Side-chain changes in a minibinder designed against halomucin

A tyrosine set between a histidine and a second tyrosine marked the site on the target, the C-type lectin domain of halomucin from Haloquadratum walsbyi. It lay on a strand, where both a strand and a helix of the 66-residue starting binder met it. All structures and effects reported here were computed by prediction, and none was measured.

Target sequence: YDGHYYEYVSDSVSFDTARSEAENRSHLGLEGYLATLTSEQEDDTIHQQFDQESWIGASDAETEGDWKWVTGPENGTLFWKDGSTQNGEYAGWEGGEPNSQNLDENYAEINFDDYTGWNDQVDNQGYLVEYG

Starting binder: QKNKFGNSFYRTDTNVYDVDDKGRVWIRPLDGSAPIRELTEEDIRTSPEAARAFEILRAAWLKSLQ

A model of the two together, with the target as the first chain:
Amino acid sequence: YDGHYYEYVSDSVSFDTARSEAENRSHLGLEGYLATLTSEQEDDTIHQQFDQESWIGASDAETEGDWKWVTGPENGTLFWKDGSTQNGEYAGWEGGEPNSQNLDENYAEINFDDYTGWNDQVDNQGYLVEYG
Amino acid sequence: QKNKFGNSFYRTDTNVYDVDDKGRVWIRPLDGSAPIRELTEEDIRTSPEAARAFEILRAAWLKSLQ
């Protein structure tokens, strides 16, 4: 069956550490990766199930402003550039995001403050692992 | 009645499943057509999706006890 298993890990770590740890996890032979939220249904379900501030698997660190998935089965997929979605992909940014308040805010997160959409961030936090 | 989903869940195109601290596995339709309920032995026997969800979530629960 074509389902996905999700797990929140509360260890407060950098994005790079979170990505590496997620990719080193496995469950019943399924490899882990930082969650890639590629549809409104997936994004909505994740927000209904988890309320913890969490890394997800997107970054613009390679090219500022060019947001892509950098882990999981969607690795390399550009989904956001110049204020709009790319390649028919989904994006769930909070209104006004990503805004790069800090030059180093190159990584996507969910559940920042009272947000219902995604935010760009650099501070340490927990992370969401997807399997499947 | 909502069940507390804790730190994990399993999602398909149609359902969400989770497991509680006693190892009980629960199912909820994504479209909200029915409330959350506990998975039955008949569900597991007759639905390959439910059987897979049960396997994944019971393994996760057992790991959490160790």

Residues belong to the binder unless marked as the target's. Each candidate was made from and compared with the parent sequence, the best design up to that point, and changes were carried forward only where stated.

The first candidate combined F5→L and S8→D. F5, in a loop, had grazed target Q49, and S8, on the first strand, had rested against target Y5. The candidate was predicted to bind less strongly than the parent sequence. L5 made no lasting contact. D8 hydrogen-bonded to target Y5 but lay close to target E7, and repulsion between the two acids may have outweighed the new bond.

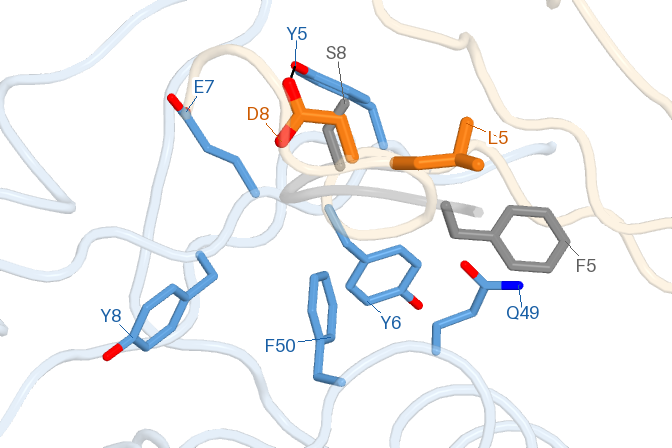
S8→D and F5→L, with old side chains in gray and new ones in orange, beside target Y5, E7 and Q49 in blue. Here and below, any dashes link polar atoms that lie close in one sampled model; the discussion ignores those that don't recur across predictions.

F5→R, F9→Q and T12→L came together. Loop residues F5 and T12 had only skimmed the target, whereas F9, on the first strand, had paired its backbone with target Y6 and nestled among target Y6, T45, I46, Q49 and F50. The modelled interaction was greatly weakened. The binder could not be placed reliably, so no new contacts could be read. Putting a polar amide in place of the enclosed ring was the likeliest cause, though it was not isolated.

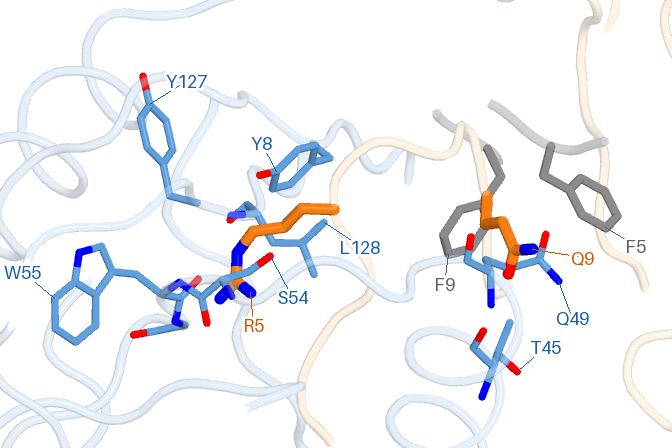
F9→Q and F5→R, laid onto the parent's pose, with target Y8, T45 and Q49.

Another candidate carried K2→W, R11→M and A59→S. Loop residue K2 had no stable partner, and A59, on the second helix, touched target L28. R11, on the first strand, had paired with the backbone of target H4, hydrogen-bonded to target Y6 and Q41, and lain against target E42 and T45. The changes appeared to improve predicted binding, and all three entered the parent sequence. M11 kept the backbone pairing and lay against target Q41, E42 and T45, S59 still touched target L28, and W2 stayed free. An uncharged, flexible chain may have suited that patch despite the lost hydrogen bonds, but no single change could be credited.

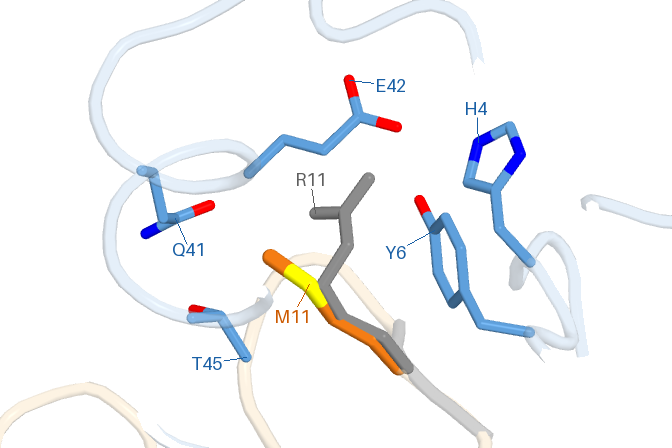
R11→M with target H4, Y6, Q41, E42 and T45.

F9→S, V16→Y and E55→F followed. F9 had filled the pocket beside target Y6, V16 on the second strand had brushed target T45 and Q49, and E55 on the second helix had leaned on target L28. The computed verdict was a large loss. S9 kept the backbone pairing but otherwise reached only target F50, and R28 lost its hydrogen bonds to target Q48 and Q49. Y16 bonded to target Q49 and F55 stayed on target L28, which apparently could not make up for the vacated pocket.

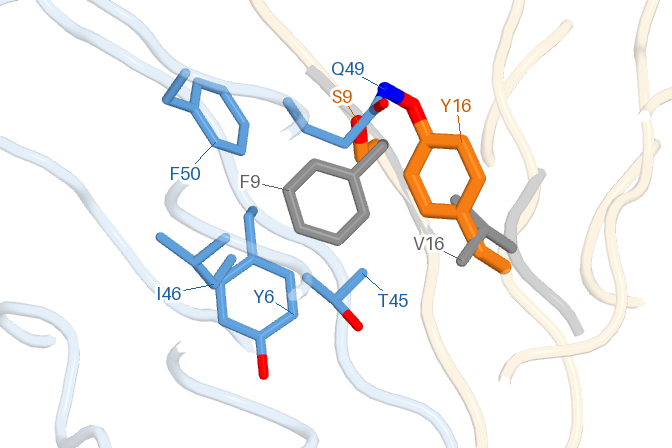
F9→S and V16→Y with target Y6, T45, I46, Q49 and F50.

Q1→M altered the free amino terminus, and N7→P a loop residue whose backbone bonded to that of target Y8. This candidate was expected to bind less strongly than its parent. M1 remained free and P7 kept the backbone bond, while F9 lost touch with target T45 and R52 with target Y1. Proline's rigidity might have shifted the adjoining strand, although the local contacts gave no clear explanation.

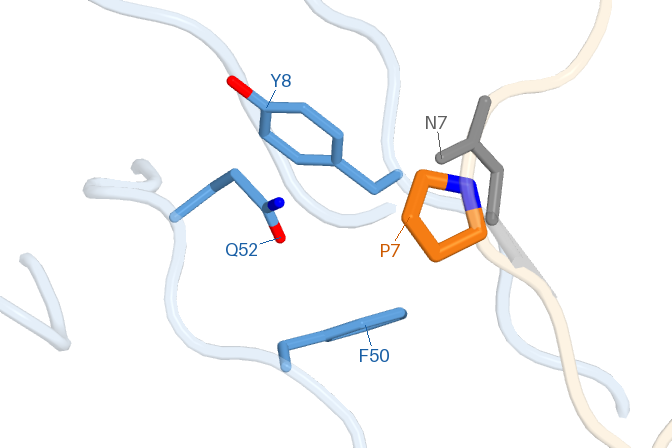
N7→P with target Y8, F50 and Q52.

F5→K and S8→K replaced a loop residue with no settled contact and a strand residue touching target Y5 and E7. The predicted interaction was strengthened, and both lysines joined the parent sequence. K5 lay against target D51, K8 stayed on target Y5, and V16 gained contact with target Q49. Positive charge plausibly suited this acidic surface, in keeping with the earlier loss with D8, but no salt bridge appeared and the two changes were not separated.

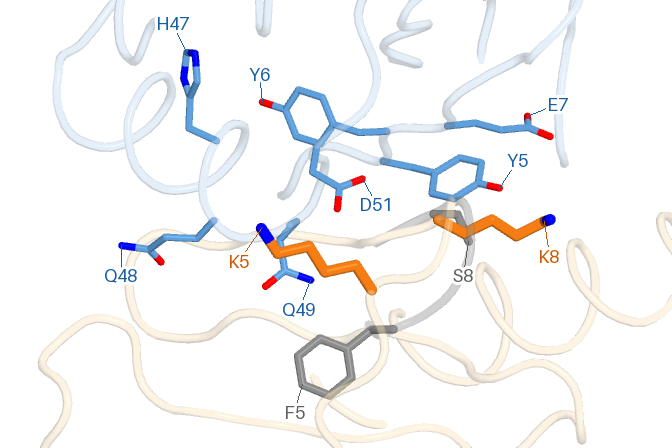
S8→K and F5→K with target Y5, E7, Q49 and D51.

G6→V, N7→H and K63→E were then combined. Loop residue G6 had grazed target Q49 and F50, N7 had paired with target Y8, and K63 on the second helix had hydrogen-bonded to target H27. The changes appeared to have no effect on computed binding. V6 reached target E7, H7 kept the pairing and added target F50, and E63 nearly let go of target H27. Small gains and losses may have cancelled.

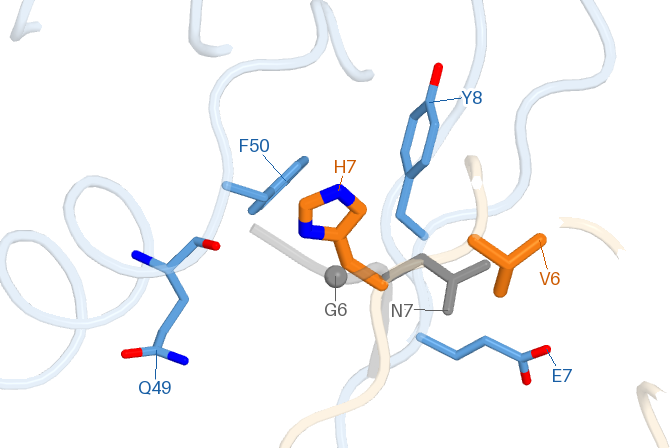
N7→H and G6→V with target E7, Y8, Q49 and F50.

F9→H changed the pocket residue, while I56→V and L57→D changed two second-helix residues resting on target Y5. The prediction was a large loss. H9 kept the strand pairing and bonded to the backbone of target Q49, but no longer packed against target Y6, T45 or I46. V56 held on to target Y5, whereas D57 scarcely reached it. Polar groups at positions 9 and 57 probably cost hydrophobic packing, in unknown shares.

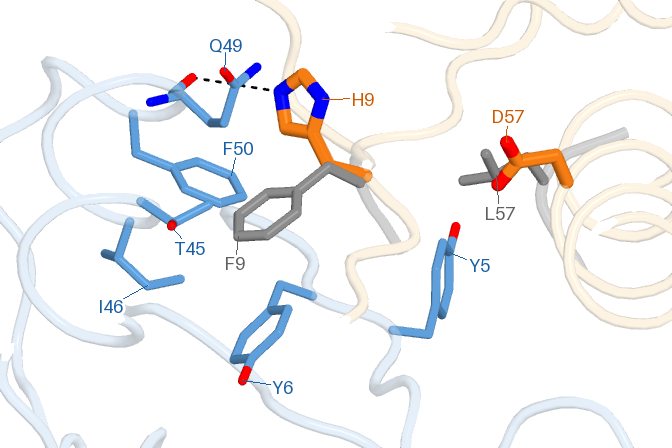
F9→H and L57→D with target Y5, Y6, T45, I46, Q49 and F50.

On the second helix, E55→D was paired with A60→L. E55 had rested on target L28, and A60 had lightly touched target Y5 and H27. The candidate was predicted to bind far less strongly than the parent sequence. D55 lost its contact, and L60 pressed against target Y5 and H27 while K8 and L57 came away from that tyrosine. The larger side chain at position 60 may have crowded them out.

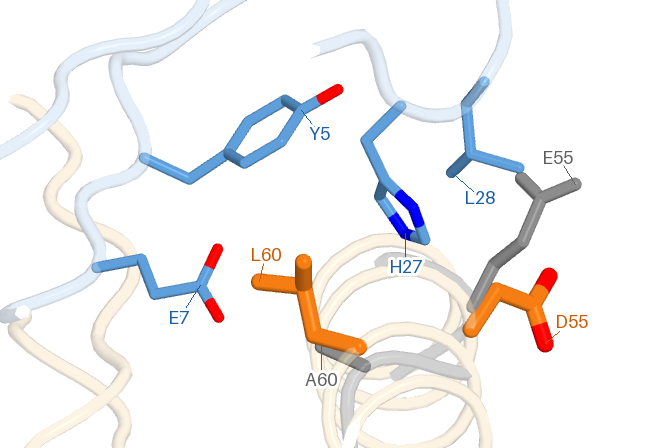
A60→L and E55→D with target Y5, E7, H27 and L28.

N7→H and K63→E were next tried as a pair, replacing the partners of target Y8 and H27, respectively. The modelled interaction was preserved. H7 kept the backbone pairing, E63 lacked the hydrogen bond, and K4 came to touch target D51. The bond to target H27 from position 63 thus seemed dispensable.

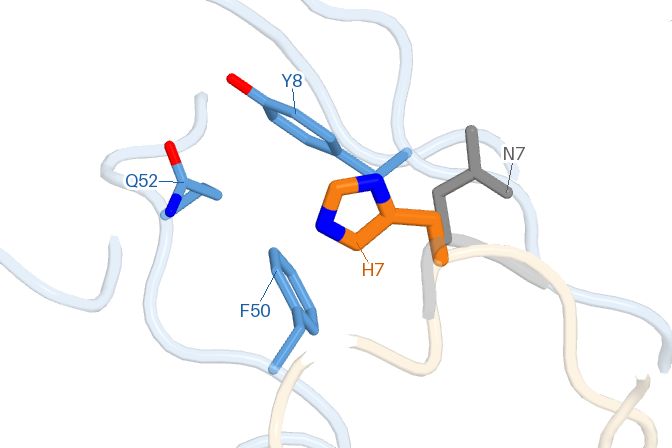
N7→H with target Y8, F50 and Q52.

T14→D and I36→F, in loops, and P48→D, on the second helix, all replaced residues without a regular target partner in the parent sequence. They appeared to leave predicted binding unchanged. F36 reached target Q49 as R28 lost its hydrogen bond to that residue, possibly an even trade. Neither aspartate engaged the target.

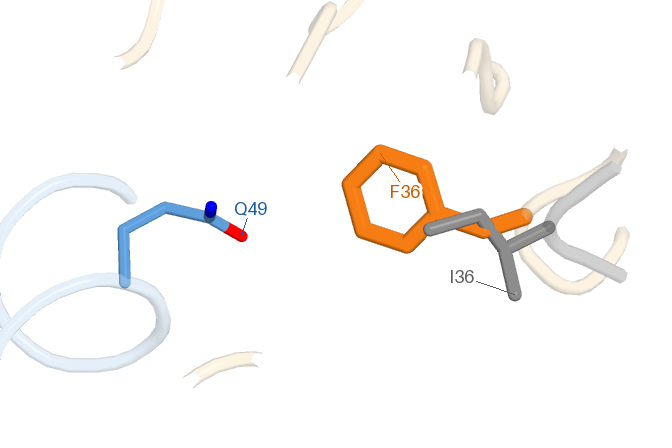
I36→F with target Q49.

G6→V and N7→H formed another pair. G6 had skimmed target Q49 and F50, and N7 had paired with target Y8. The computed verdict was neutral. V6 and H7 made much the same contacts as their predecessors, and K4 gained packing on target F50 and D51 and a backbone bond with the latter. Because position 7 paired through its main chain, its side chain probably mattered little.

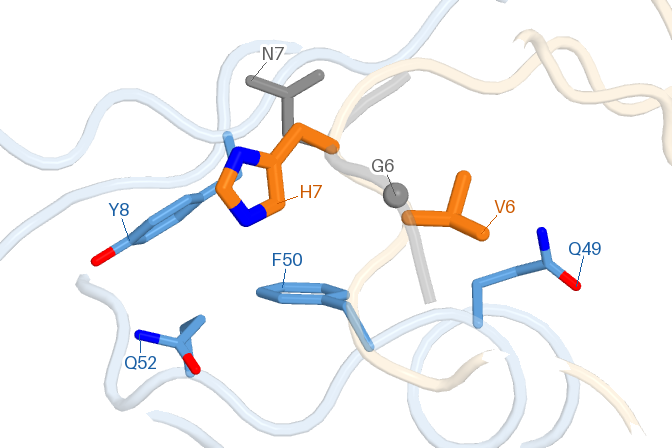
N7→H and G6→V with target Y8, Q49, F50 and Q52.

E55→D was then joined to I56→T. E55 had touched target L28, and I56 had rested on target Y5 with its backbone bonded to target H27. The candidate was expected to bind about as strongly as its parent. D55 hardly reached target L28, while T56 kept the contacts of isoleucine, perhaps through its similar branched shape. This tolerance of D55 pointed to A60→L as the likelier source of the earlier large loss.

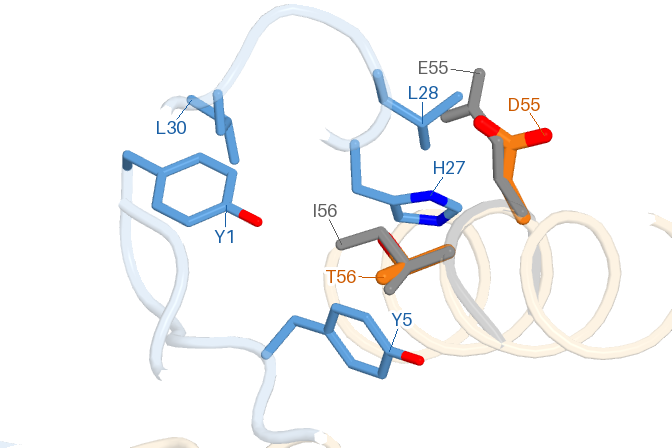
I56→T and E55→D with target Y5, H27 and L28.

K5→R and N7→P replaced the loop partners of target D51 and Y8. The predicted interaction was maintained. R5 moved to target Q49 and formed a backbone bond with it, and P7 still paired with target Y8. Proline was therefore not always costly here; the new bond may have compensated for it, or the earlier loss may have involved Q1→M.

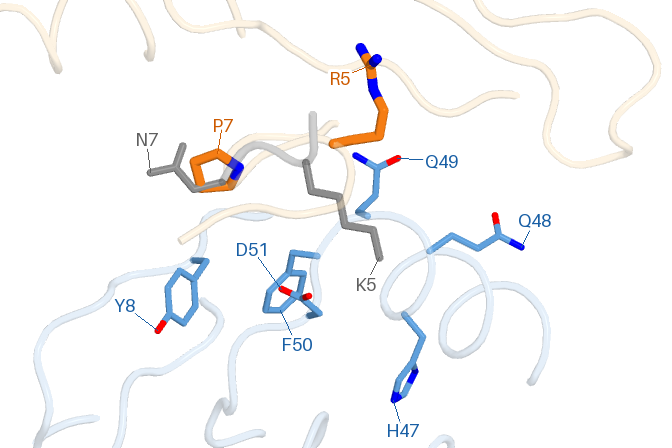
N7→P and K5→R with target Y8, Q49, F50 and D51.

R52→Q and L57→I both fell on the second helix, where R52 had brushed target L28 and L30, and L57 had rested on target Y5. They appeared to make no difference to modelled binding. Q52 met target Y1, and I57 stayed on target Y5, suggesting that a similar hydrophobic side chain could stand in for leucine.

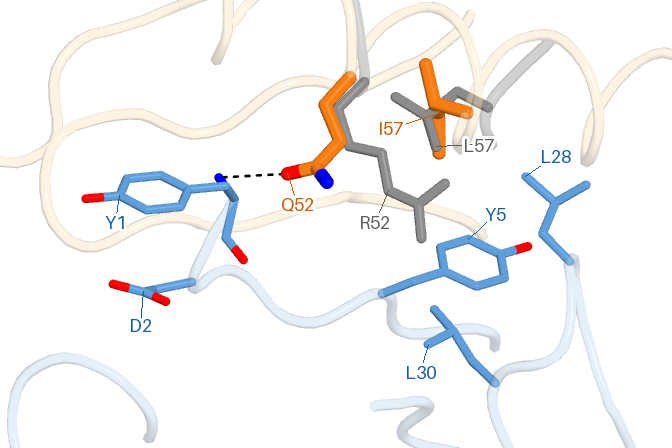
R52→Q and L57→I with target Y1, Y5, L28 and L30.

Y10→K was combined with A60→I. Y10, on the first strand, had lain across target G3, H4 and Y5 and bonded to the glycine's backbone, while A60 had grazed target Y5 and H27. The prediction was a loss. K10 formed a salt bridge with target D2 and a hydrogen bond with target Y5, and I60 reached target E7, H27 and Y131. However, K8 left target Y5 and I56 lost its backbone bond to target H27. The missing ring, renewed crowding at position 60, or both may have been responsible.

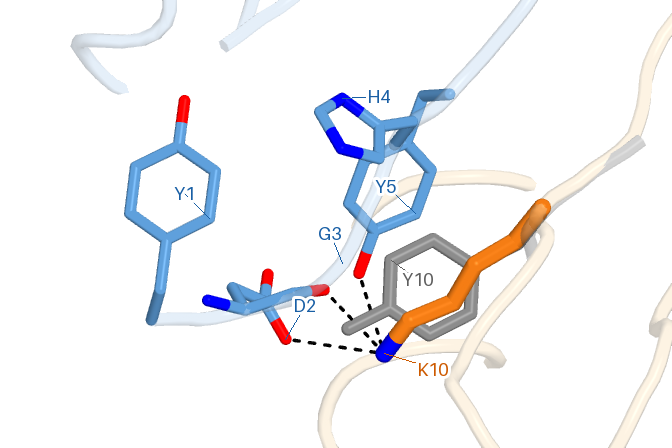
Y10→K with target D2, G3, H4 and Y5.

R28→K accompanied R52→Q. R28, on the third strand, had hydrogen-bonded to target Q48 and Q49, and R52 had lightly touched target L28 and L30. The candidate was predicted to bind about as strongly as the parent sequence. K28 only grazed target Q48, and D18 lost its bond to target Q49, while Q52, E55 and I56 gathered on target Y1. Either the lost bonds contributed little or the new contacts replaced them.

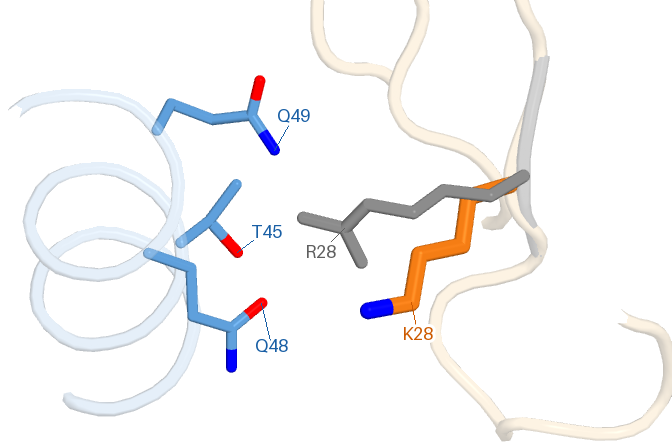
R28→K with target T45, Q48 and Q49.

E49→I and R52→E altered second-helix residues that had merely skimmed the target, E49 at its Y1 and R52 at its L28 and L30. The computed interaction was preserved. I49 grazed target D2. E52 touched target Y1 and bonded to the backbone of target D2, whose nearby negative charge may have offset any benefit.

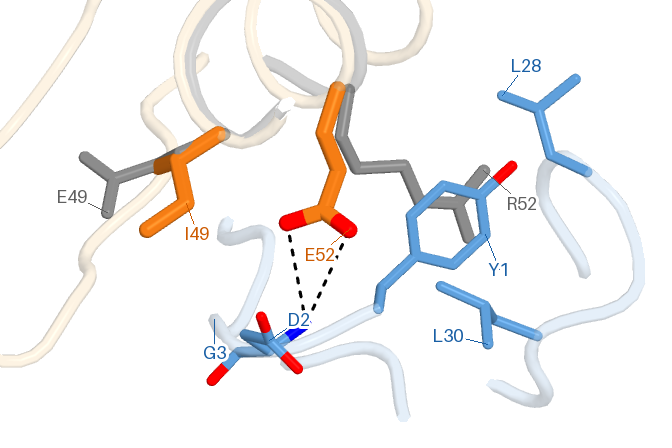
R52→E and E49→I with target Y1, D2, L28 and L30.

V16→F and L30→Y enlarged a strand residue touching target T45 and Q49 and a loop residue touching target Q41 and T45. They appeared to have no effect on predicted binding. Both rings kept the same partners, but F9 and D18 lost contact with target Q49, and R28 lost its bond to target Q48. The target helix seemed to accommodate the added bulk at the expense of neighbouring contacts.

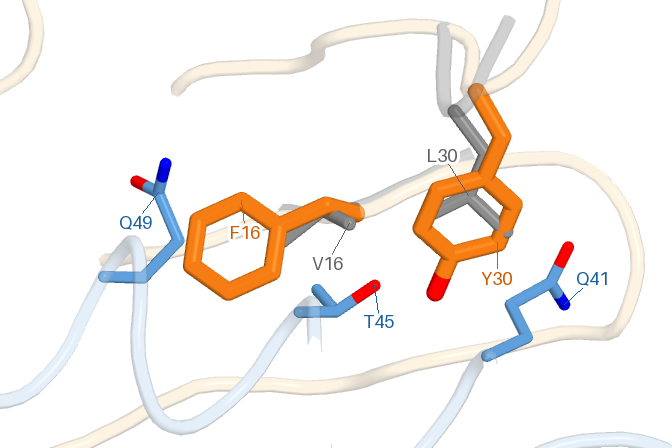
V16→F and L30→Y with target Q41, T45 and Q49.

The best design overall carried K2→W, F5→K, S8→K, R11→M and A59→S. It was predicted to bind more strongly than the starting binder, and its interface was modelled with confidence.

Final binder: QWNKKGNKFYMTDTNVYDVDDKGRVWIRPLDGSAPIRELTEEDIRTSPEAARAFEILRSAWLKSLQ

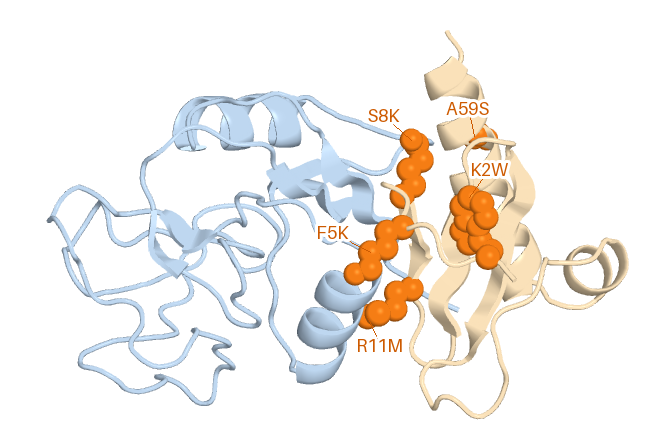
The final complex, with the target in pale blue, the binder in pale orange and side chains that differ from the start as orange spheres.

Taken together, the predictions favored a binder whose positions 7, 9 and 11 paired through the backbone with target Y8, Y6 and H4. They favored phenylalanine at position 9, among target Y6, T45, I46, Q49 and F50; every candidate with a polar residue there fared far worse, though each carried other changes too. Around it, the preferred design had tyrosine at 10 across target G3 to Y5, methionine at 11 against the target helix, and lysines at 5 and 8 near target D51 and E7. Support for these likewise came from combined changes.

On the second helix, the predictions favored close packing around target Y5, with a branched residue such as isoleucine or threonine at 56, leucine or isoleucine at 57, and a small residue at 60. Positions 6, 16, 28, 30, 52 and 63 accepted substitutions without predicted gain. The features to avoid were those that accompanied predicted losses: polar residues at 9, acids at 8 or 57, loss of the ring at 10 and bulk at 60, even where the substitution brought new contacts of its own.